Scientist: The target is a BIG2 domain-containing protein from Pyramidobacter: MVNLEITREGYEGIPAMAETLTEDDLRQVARGHDVQLIPHLVAAVKKAQEGIVVTGVTVTDENGNTVSGTLTLKVGDEVTLTGKHEPAESTAATGWTNSGPTYAAMMVNPDDTRVITVKALAAGSTNLACTSGAGSATIAVTVQ

The starting nanobody, numbered sequentially along its chain, is: EVQLVESGGGLVQAGGSLRLSCVASGITISVNSIAWYRQPPGNERDWVATIFDTSTYYADSVKGRFTVSRDNAKNTLYLQMNSLEPEDTATYYCWDQNGQIWGQGTLVTVSS

A model of the two together, with the target as the first chain:
């Protein structure tokens, strides 16, 4: 049973802390204290995250294993790839392109643009490129 | 040069039907993954439907009412829209996922 009577004692220092707080710091404060402050604290963390610059992209398969360089598939194979920007806290958009869809096609997950499904269609090669901000990764797909 | 040109939009009464076309040039739709998106007035683009290889995928909001298909000989993607509702009012786009190419869009207005 949650007691909704909350005292405001102890929060007078929050304005002075706002310049240095991380999202985790703000969530820790919100968990222990005034639930009416949570939306304001989350909005402040989201605004701070908008300035995070992406420095790189890592690609993983559906098991979480890193995929780099070359991926070899047989005709008919279907795999799922995820592009992860660095740092993970960035909100930068992530996109994929495919240079040779004749050989392997990709479908972007409409709910998560970092995630693609790749279908090997014909023997040959293509490059899949994942970009997020200034970060990028390219996977050379060879279909046999 | 890759181009996608949508057509078939217009004004329709609620409960009505429309078929949209997306004619592609510079790409071959039989091997490309092409999706339909829509942008309601004043809102962001929302995914509608995708044809990928031999499979079709639909957003929950249109499932059972919309059908995506293609005619490889005409290099054309279709969206059959049935049982239209006012919330289906939007500009409809086709999108080449591989090359990140958007069409110019076709406006669908559903009046009550």
């Amino acid at each position: 049973m949650v007691n909704l009577e909350i005292t405001r004692e102890g929060y007078e220092g929050i304005p002075a802390m706002a310049e240095t707080l991380t999202e985790d710091d703000l969530r820790q404060v919100a968990r222990g204290h005034d639930v009416q402050l949570i939306p304001h604290l989350v909005a402040a963390v989201k605004k701070a995250q908008e300035g995070i610059v992406v420095t790189g992209v890592t690609v993983t398969d559906e098991n979480g294993n890193t995929v780099s360089g070359t991926l070899t598939l047989k005709v008919g194979d279907e795999v799922t790839l995820t592009g992860k920007h660095e740092p993970a806290e960035s909100t930068a958009a992530t996109g994929w392109t495919n240079s040779g869809p004749t050989y392997a096609a990709m479908m972007v997950n409409p709910d998560d643009t970092r995630v693609i499904t790749v279908k090997a269609l014909a023997a040959g090669s293509t490059n899949l490129a994942c970009t997020s901000g200034a970060g990028s990764a390219t996977i050379a797909v060879t279909v046999q | 040069e890759v181009q996608l040109v949508e057509s078939g939009g217009g004004l329709v009464q609620a409960g009505g039907s429309l078929r949209l076309s997306c004619v592609a040039s510079g790409i071959t739709i039989s091997v490309n993954s092409i999706a339909w998106y829509r942008q309601p007035p004043g809102n962001e683009r929302d995914w509608v439907a995708t044809i990928f290889d031999t499979s079709t995928y639909y957003a929950d909001s249109v499932k059972g009412r919309f059908t995506v298909s293609r005619d490889n000989a005409k290099n054309t993607l279709y969206l059959q829209m049935n049982s239209l509702e006012p919330e289906d009012t939007a500009t409809y786009y086709c999108w080449d996922q591989n090359g990140q190419i958007w069409g110019q869009g076709t406006l669908v207005t559903v009046s009550s």

Colleague: Every structure and binding outcome here is a computational prediction, and none comes from an experiment.

Scientist: In the binder's CDR1, Ser33 rests against target Met107. What does p.Ser33Asp do?

Colleague: The variant is expected to bind about as well as the start, which remains the working design. Asp33 contacts target Ala105 and Met106 and hydrogen-bonds to the Met106 backbone, so another small polar residue seems to fit.

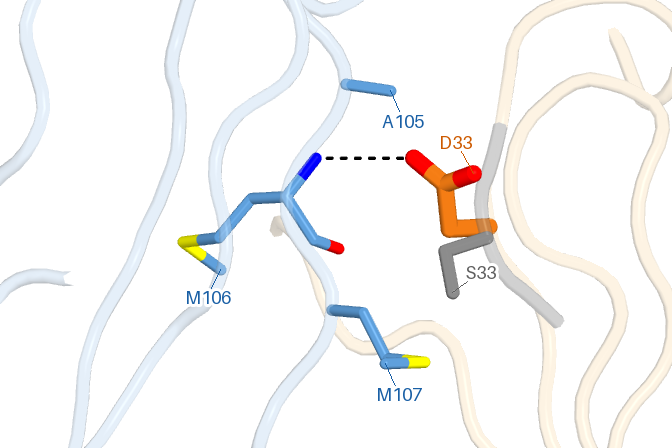
The p.Ser33Asp site by target Ala105, Met106 and Met107, with the old side chain gray, the new one orange and target residues blue. The close-ups each come from a single predicted structure, whose polar contacts are dashed; the description keeps to bonds found in a majority of the models.

Scientist: The binder's Asn98, in CDR3, lies against target Pro101 and the target's own Asn98, forming hydrogen bonds with the latter, including one between backbones. What about p.Asn98Phe?

Colleague: It is expected to be a much weaker binder, with no reliable bound arrangement. The ring probably crowds a close polar pairing and cannot hydrogen-bond as an amide does.

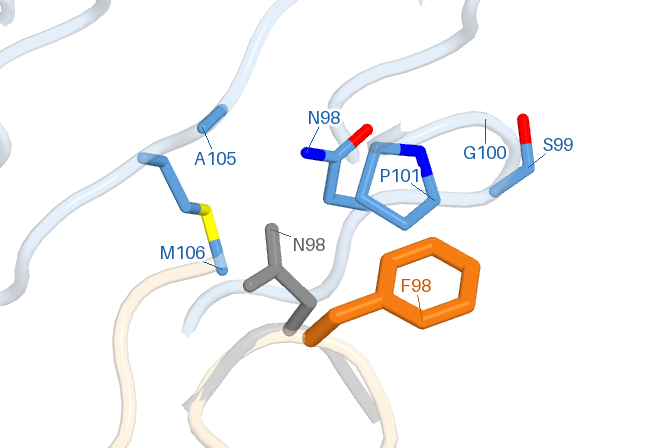
An overlay of p.Asn98Phe on the earlier pose, near target Asn98 and Pro101.

Scientist: And p.Asn98Leu, at that same hydrogen-bonding position?

Colleague: Again, a far weaker binder is expected, and no convincing complex emerges. Leucine is close to asparagine in size, which suggests that polarity matters beyond bulk.

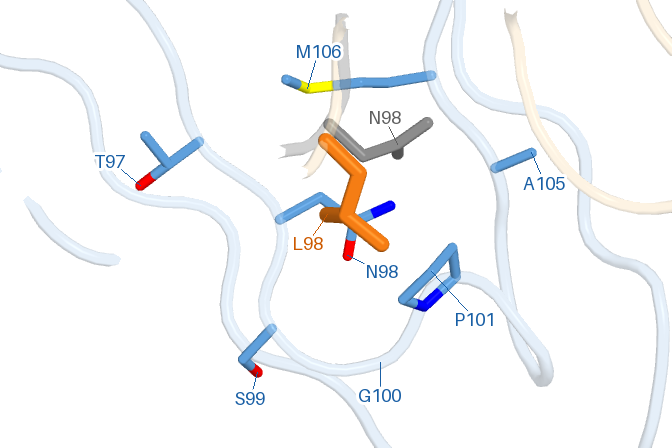
Target Asn98 and Pro101 beside p.Asn98Leu, superimposed on the earlier pose.

Scientist: Binder Phe52, in CDR2, covers target Ala105, Met106, Met107, Thr117 and Lys119. How does p.Phe52Trp fare?

Colleague: We expect a much weaker binder, whose placement is uncertain. Phenylalanine already meets five residues across neighboring strands, and the larger indole may not fit among them.

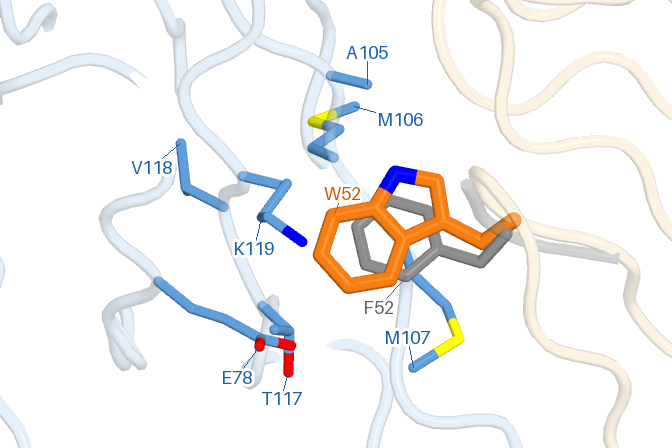
An overlay of p.Phe52Trp on the earlier pose, near target Met107, Thr117 and Lys119.

Scientist: Binder Trp95, at the base of CDR3, only grazes target Val108. What happens with p.Trp95Tyr?

Colleague: Predicted binding is essentially unchanged, and the mutation is not kept. Tyr95 has no persistent target contact, so that light touch apparently contributes little.

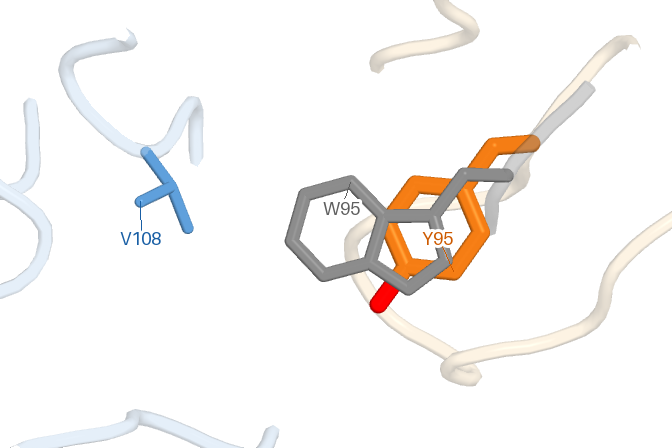
The p.Trp95Tyr site with target Val108.

Scientist: Gln97 in CDR3 sits against target Met107 and Val108 and hydrogen-bonds to the Val108 backbone. What of p.Gln97Phe?

Colleague: That variant is expected to be a far weaker binder and lacks a dependable pose. Although the neighboring side chains are hydrophobic, the exposed backbone probably needs a polar partner that can reach it.

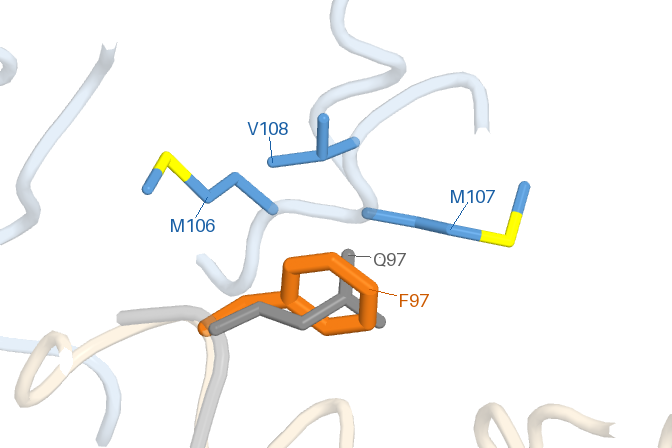
Target Met106, Met107 and Val108 with p.Gln97Phe superimposed on the earlier pose.

Scientist: Tyr57 in CDR2 leans on target Met107. What does p.Tyr57Arg bring?

Colleague: A much stronger binder is expected, and it becomes the working design. Arg57 keeps the Met107 contact and forms a salt bridge with target Glu78. Binder Asn32 and Ser33 also gain hydrogen bonds to the backbones of target Pro101 and Met106, respectively. Arginine plausibly suits this spot because its long stem packs while its charged tip reaches an acid.

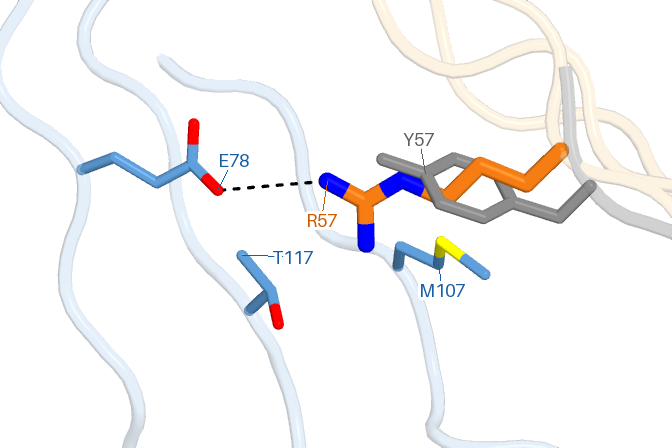
The p.Tyr57Arg site with target Glu78, Met107 and Thr117.

Scientist: Binder Ser33 now hydrogen-bonds to the target's Met106 backbone. How about p.Ser33Leu?

Colleague: Compared with the new working design, it is expected to be a much weaker binder, with no clear docking position. Leucine's side chain cannot make that bond, which serine and aspartate both can.

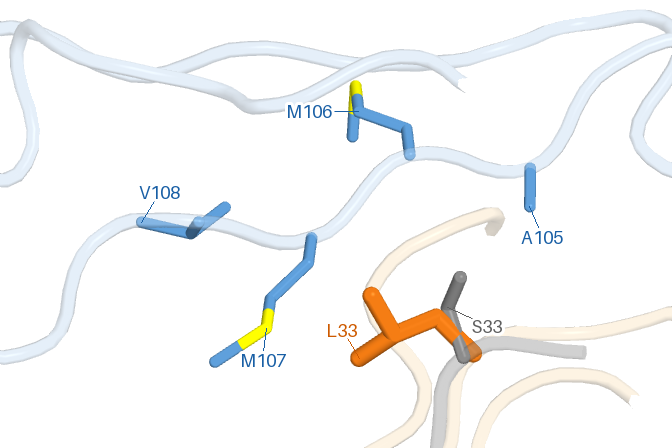
An overlay of p.Ser33Leu on the earlier pose, by target Ala105 through Val108.

Scientist: Take p.Thr50Gln, p.Phe52Trp and p.Asn98Tyr together. In the binder, Thr50 touches target Met107, Phe52 covers the patch around it, and Asn98 pairs with target Asn98.

Colleague: The combination is expected to be a far weaker binder and yields no trustworthy pose. Trp52 was damaging alone, as was a ring at binder position 98, so either could suffice. Gln50 cannot be judged separately.

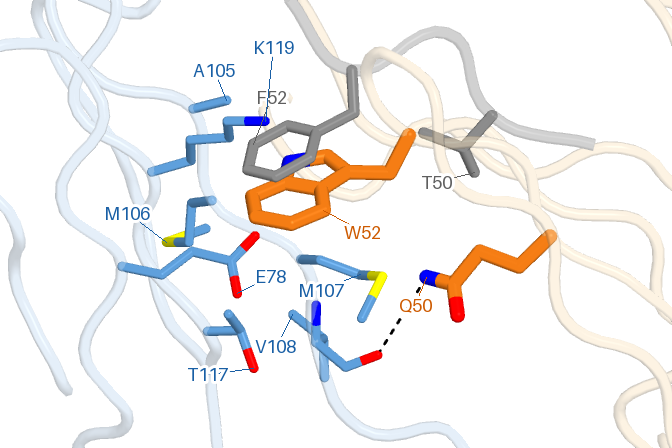
The p.Phe52Trp and p.Thr50Gln sites near target Met107, Thr117 and Lys119.

Scientist: Gln100 in CDR3 hydrogen-bonds to the backbone of target Trp96 and touches Thr97. What follows from p.Gln100Arg?

Colleague: The expectation is a weaker binder. Arg100 keeps the Thr97 contact but loses the hydrogen bond, and binder Asn32 loses its bond to target Pro101. The long, charged side chain may shift how the loops sit.

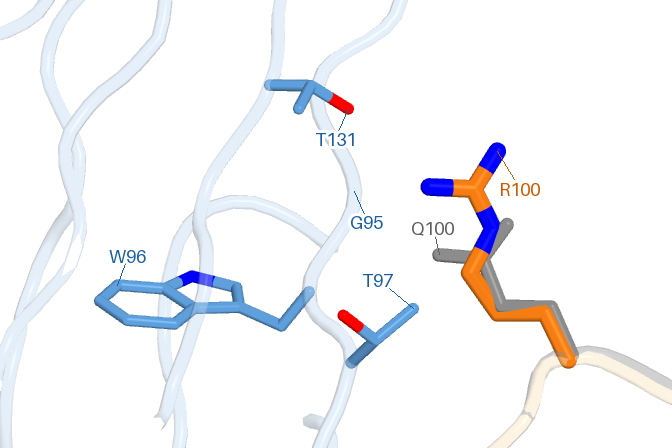
The p.Gln100Arg site with target Trp96 and Thr97.

Scientist: Back at binder Ser33, bonded to the target's Met106 backbone, what does p.Ser33Phe do?

Colleague: It is expected to be a much weaker binder, with no settled binding mode. Like leucine, phenylalanine probably pushes nonpolar bulk against a backbone that favors a small polar partner.

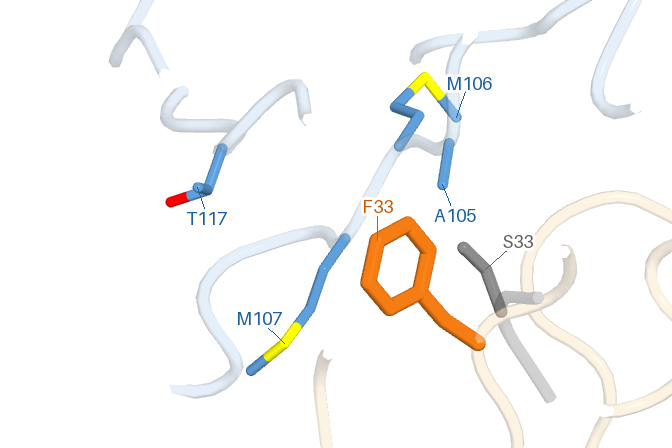
The p.Ser33Phe site by target Ala105, Met106 and Met107.

Scientist: Binder Asn98 still hydrogen-bonds to target Asn98 and rests on Pro101. What about p.Asn98Asp?

Colleague: This one is expected to be a stronger binder and joins Arg57 in the working design. Asp98 preserves those contacts, while binder Val31 gains target Thr102 and binder Asn32 loses its hold on target Pro101 and Ala105. Keeping asparagine's shape and polarity probably preserves the fit, but the contacts don't clearly explain the gain.

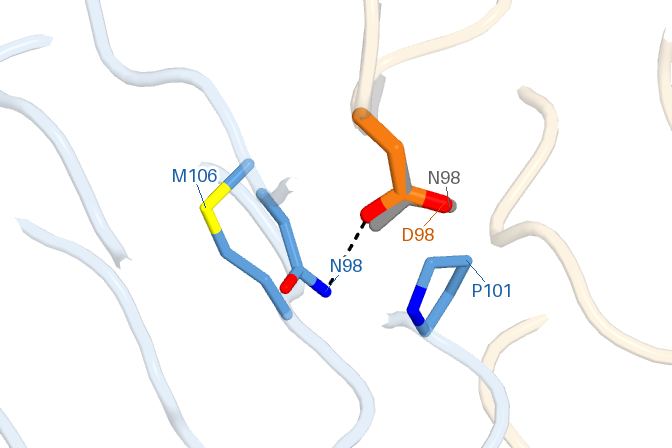
The p.Asn98Asp site with target Asn98, Pro101 and Met106.

Scientist: With Asp98 in place, binder Ser33 retains its bond to target Met106. How does p.Ser33Leu fare here?

Colleague: Once more, a far weaker binder is expected, without a credible pose. The preference for a small polar residue seems to hold in this background too.

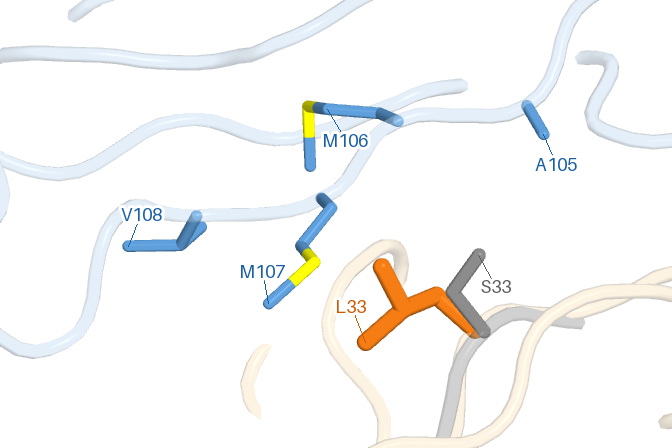
Target Ala105 through Val108 with p.Ser33Leu superimposed on the earlier pose.

Scientist: Consider p.Asp53Asn, p.Arg57Gln and p.Gln97Asn. In the binder, Asp53 forms a salt bridge with target Lys119 and touches Leu121, Arg57 lies on target Met107, and Gln97 bonds to the target's Val108 backbone.

Colleague: Together they are expected to give a much weaker binder that cannot be placed reliably. Two charges disappear, and the shorter Asn97 may fall short of the backbone, but no single mutation can be blamed.

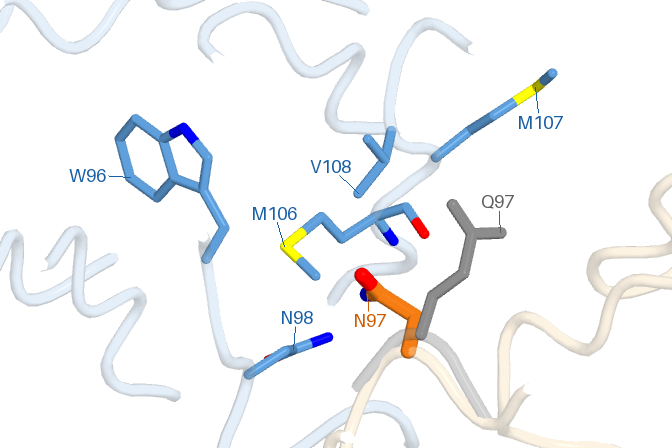
An overlay of p.Gln97Asn on the earlier pose, near target Met106, Met107 and Val108.

Scientist: Ser55 in CDR2 has no lasting contact with the target. And p.Ser55Thr?

Colleague: Binding is expected to stay about the same, so the working design keeps serine. Thr55 also stays clear of the target, presumably leaving its extra methyl nothing to engage.

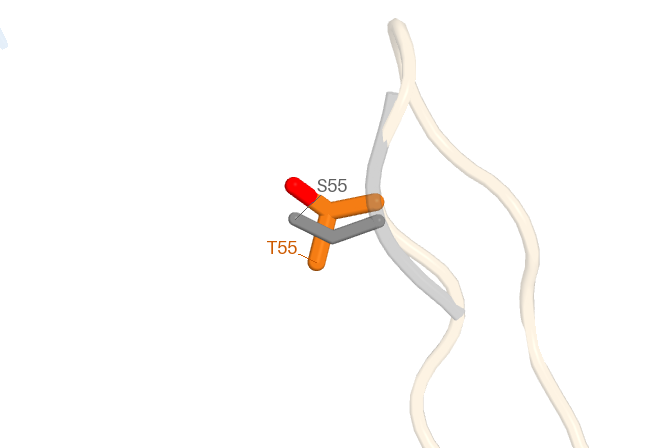
The p.Ser55Thr site, with no target residue close enough to draw.

Scientist: What about p.Asn32Asp, p.Gly99His and p.Gln100Asn together? Binder Asn32 brushes target Pro101, Gly99 brushes target Thr97, and Gln100 touches Thr97 and bonds to the target's Trp96 backbone.

Colleague: This variant is expected to be a stronger binder, and all three mutations are kept. Asp32 and His99 make the same faint contacts as before, Asn100 only skims target Trp96 and Thr97, and binder Val31 loses target Thr102. These contacts don't account for the improvement, and no mutation can take individual credit. The Trp96 hydrogen bond does appear dispensable.

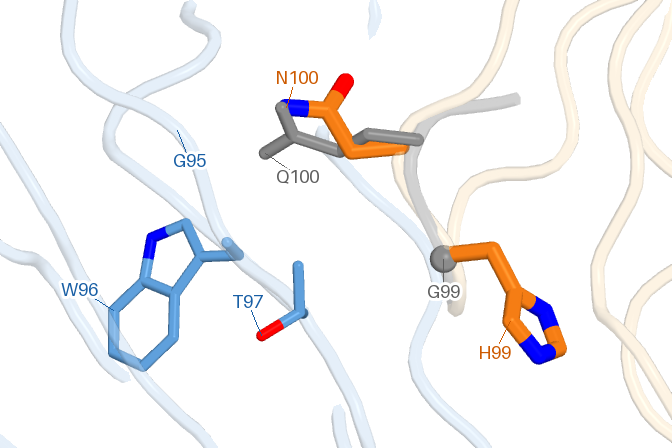
The p.Gln100Asn and p.Gly99His sites with target Gly95, Trp96 and Thr97.

Scientist: Which design comes out best overall?

Colleague: That one, carrying p.Asn32Asp, p.Tyr57Arg, p.Asn98Asp, p.Gly99His and p.Gln100Asn. It has a confidently modelled interface and is expected to be a much stronger binder than the start. Its sequence is: EVQLVESGGGLVQAGGSLRLSCVASGITISVDSIAWYRQPPGNERDWVATIFDTSTRYADSVKGRFTVSRDNAKNTLYLQMNSLEPEDTATYYCWDQDHNIWGQGTLVTVSS

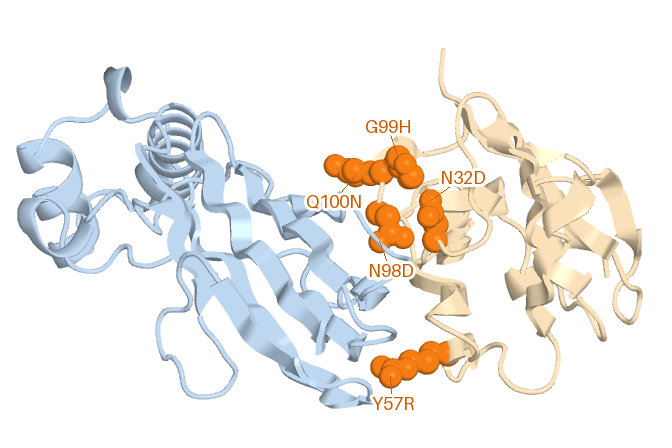
The final complex, with the target pale blue, the binder pale orange and side chains that differ from the start as orange spheres.

Scientist: So what does this target want from a binder?

Colleague: The predictions favor packing around target Met107, with phenylalanine at binder position 52, flanked by Thr50 and Arg57. Arginine gives the largest predicted gain, although its salt bridge to target Glu78 does not persist in later models. Binder Asp53 pairs with target Lys119 and framework Trp47 rests on target Pro110, though neither is varied alone.

They also favor polar partners for the target's exposed backbone: serine or aspartate at binder position 33 for Met106, glutamine at 97 for Val108, and aspartate ahead of asparagine at 98 for target Asn98. They disfavor hydrophobic replacements at those three positions, tryptophan at 52 and arginine at 100, while conservative changes at 55 and 95 make little difference.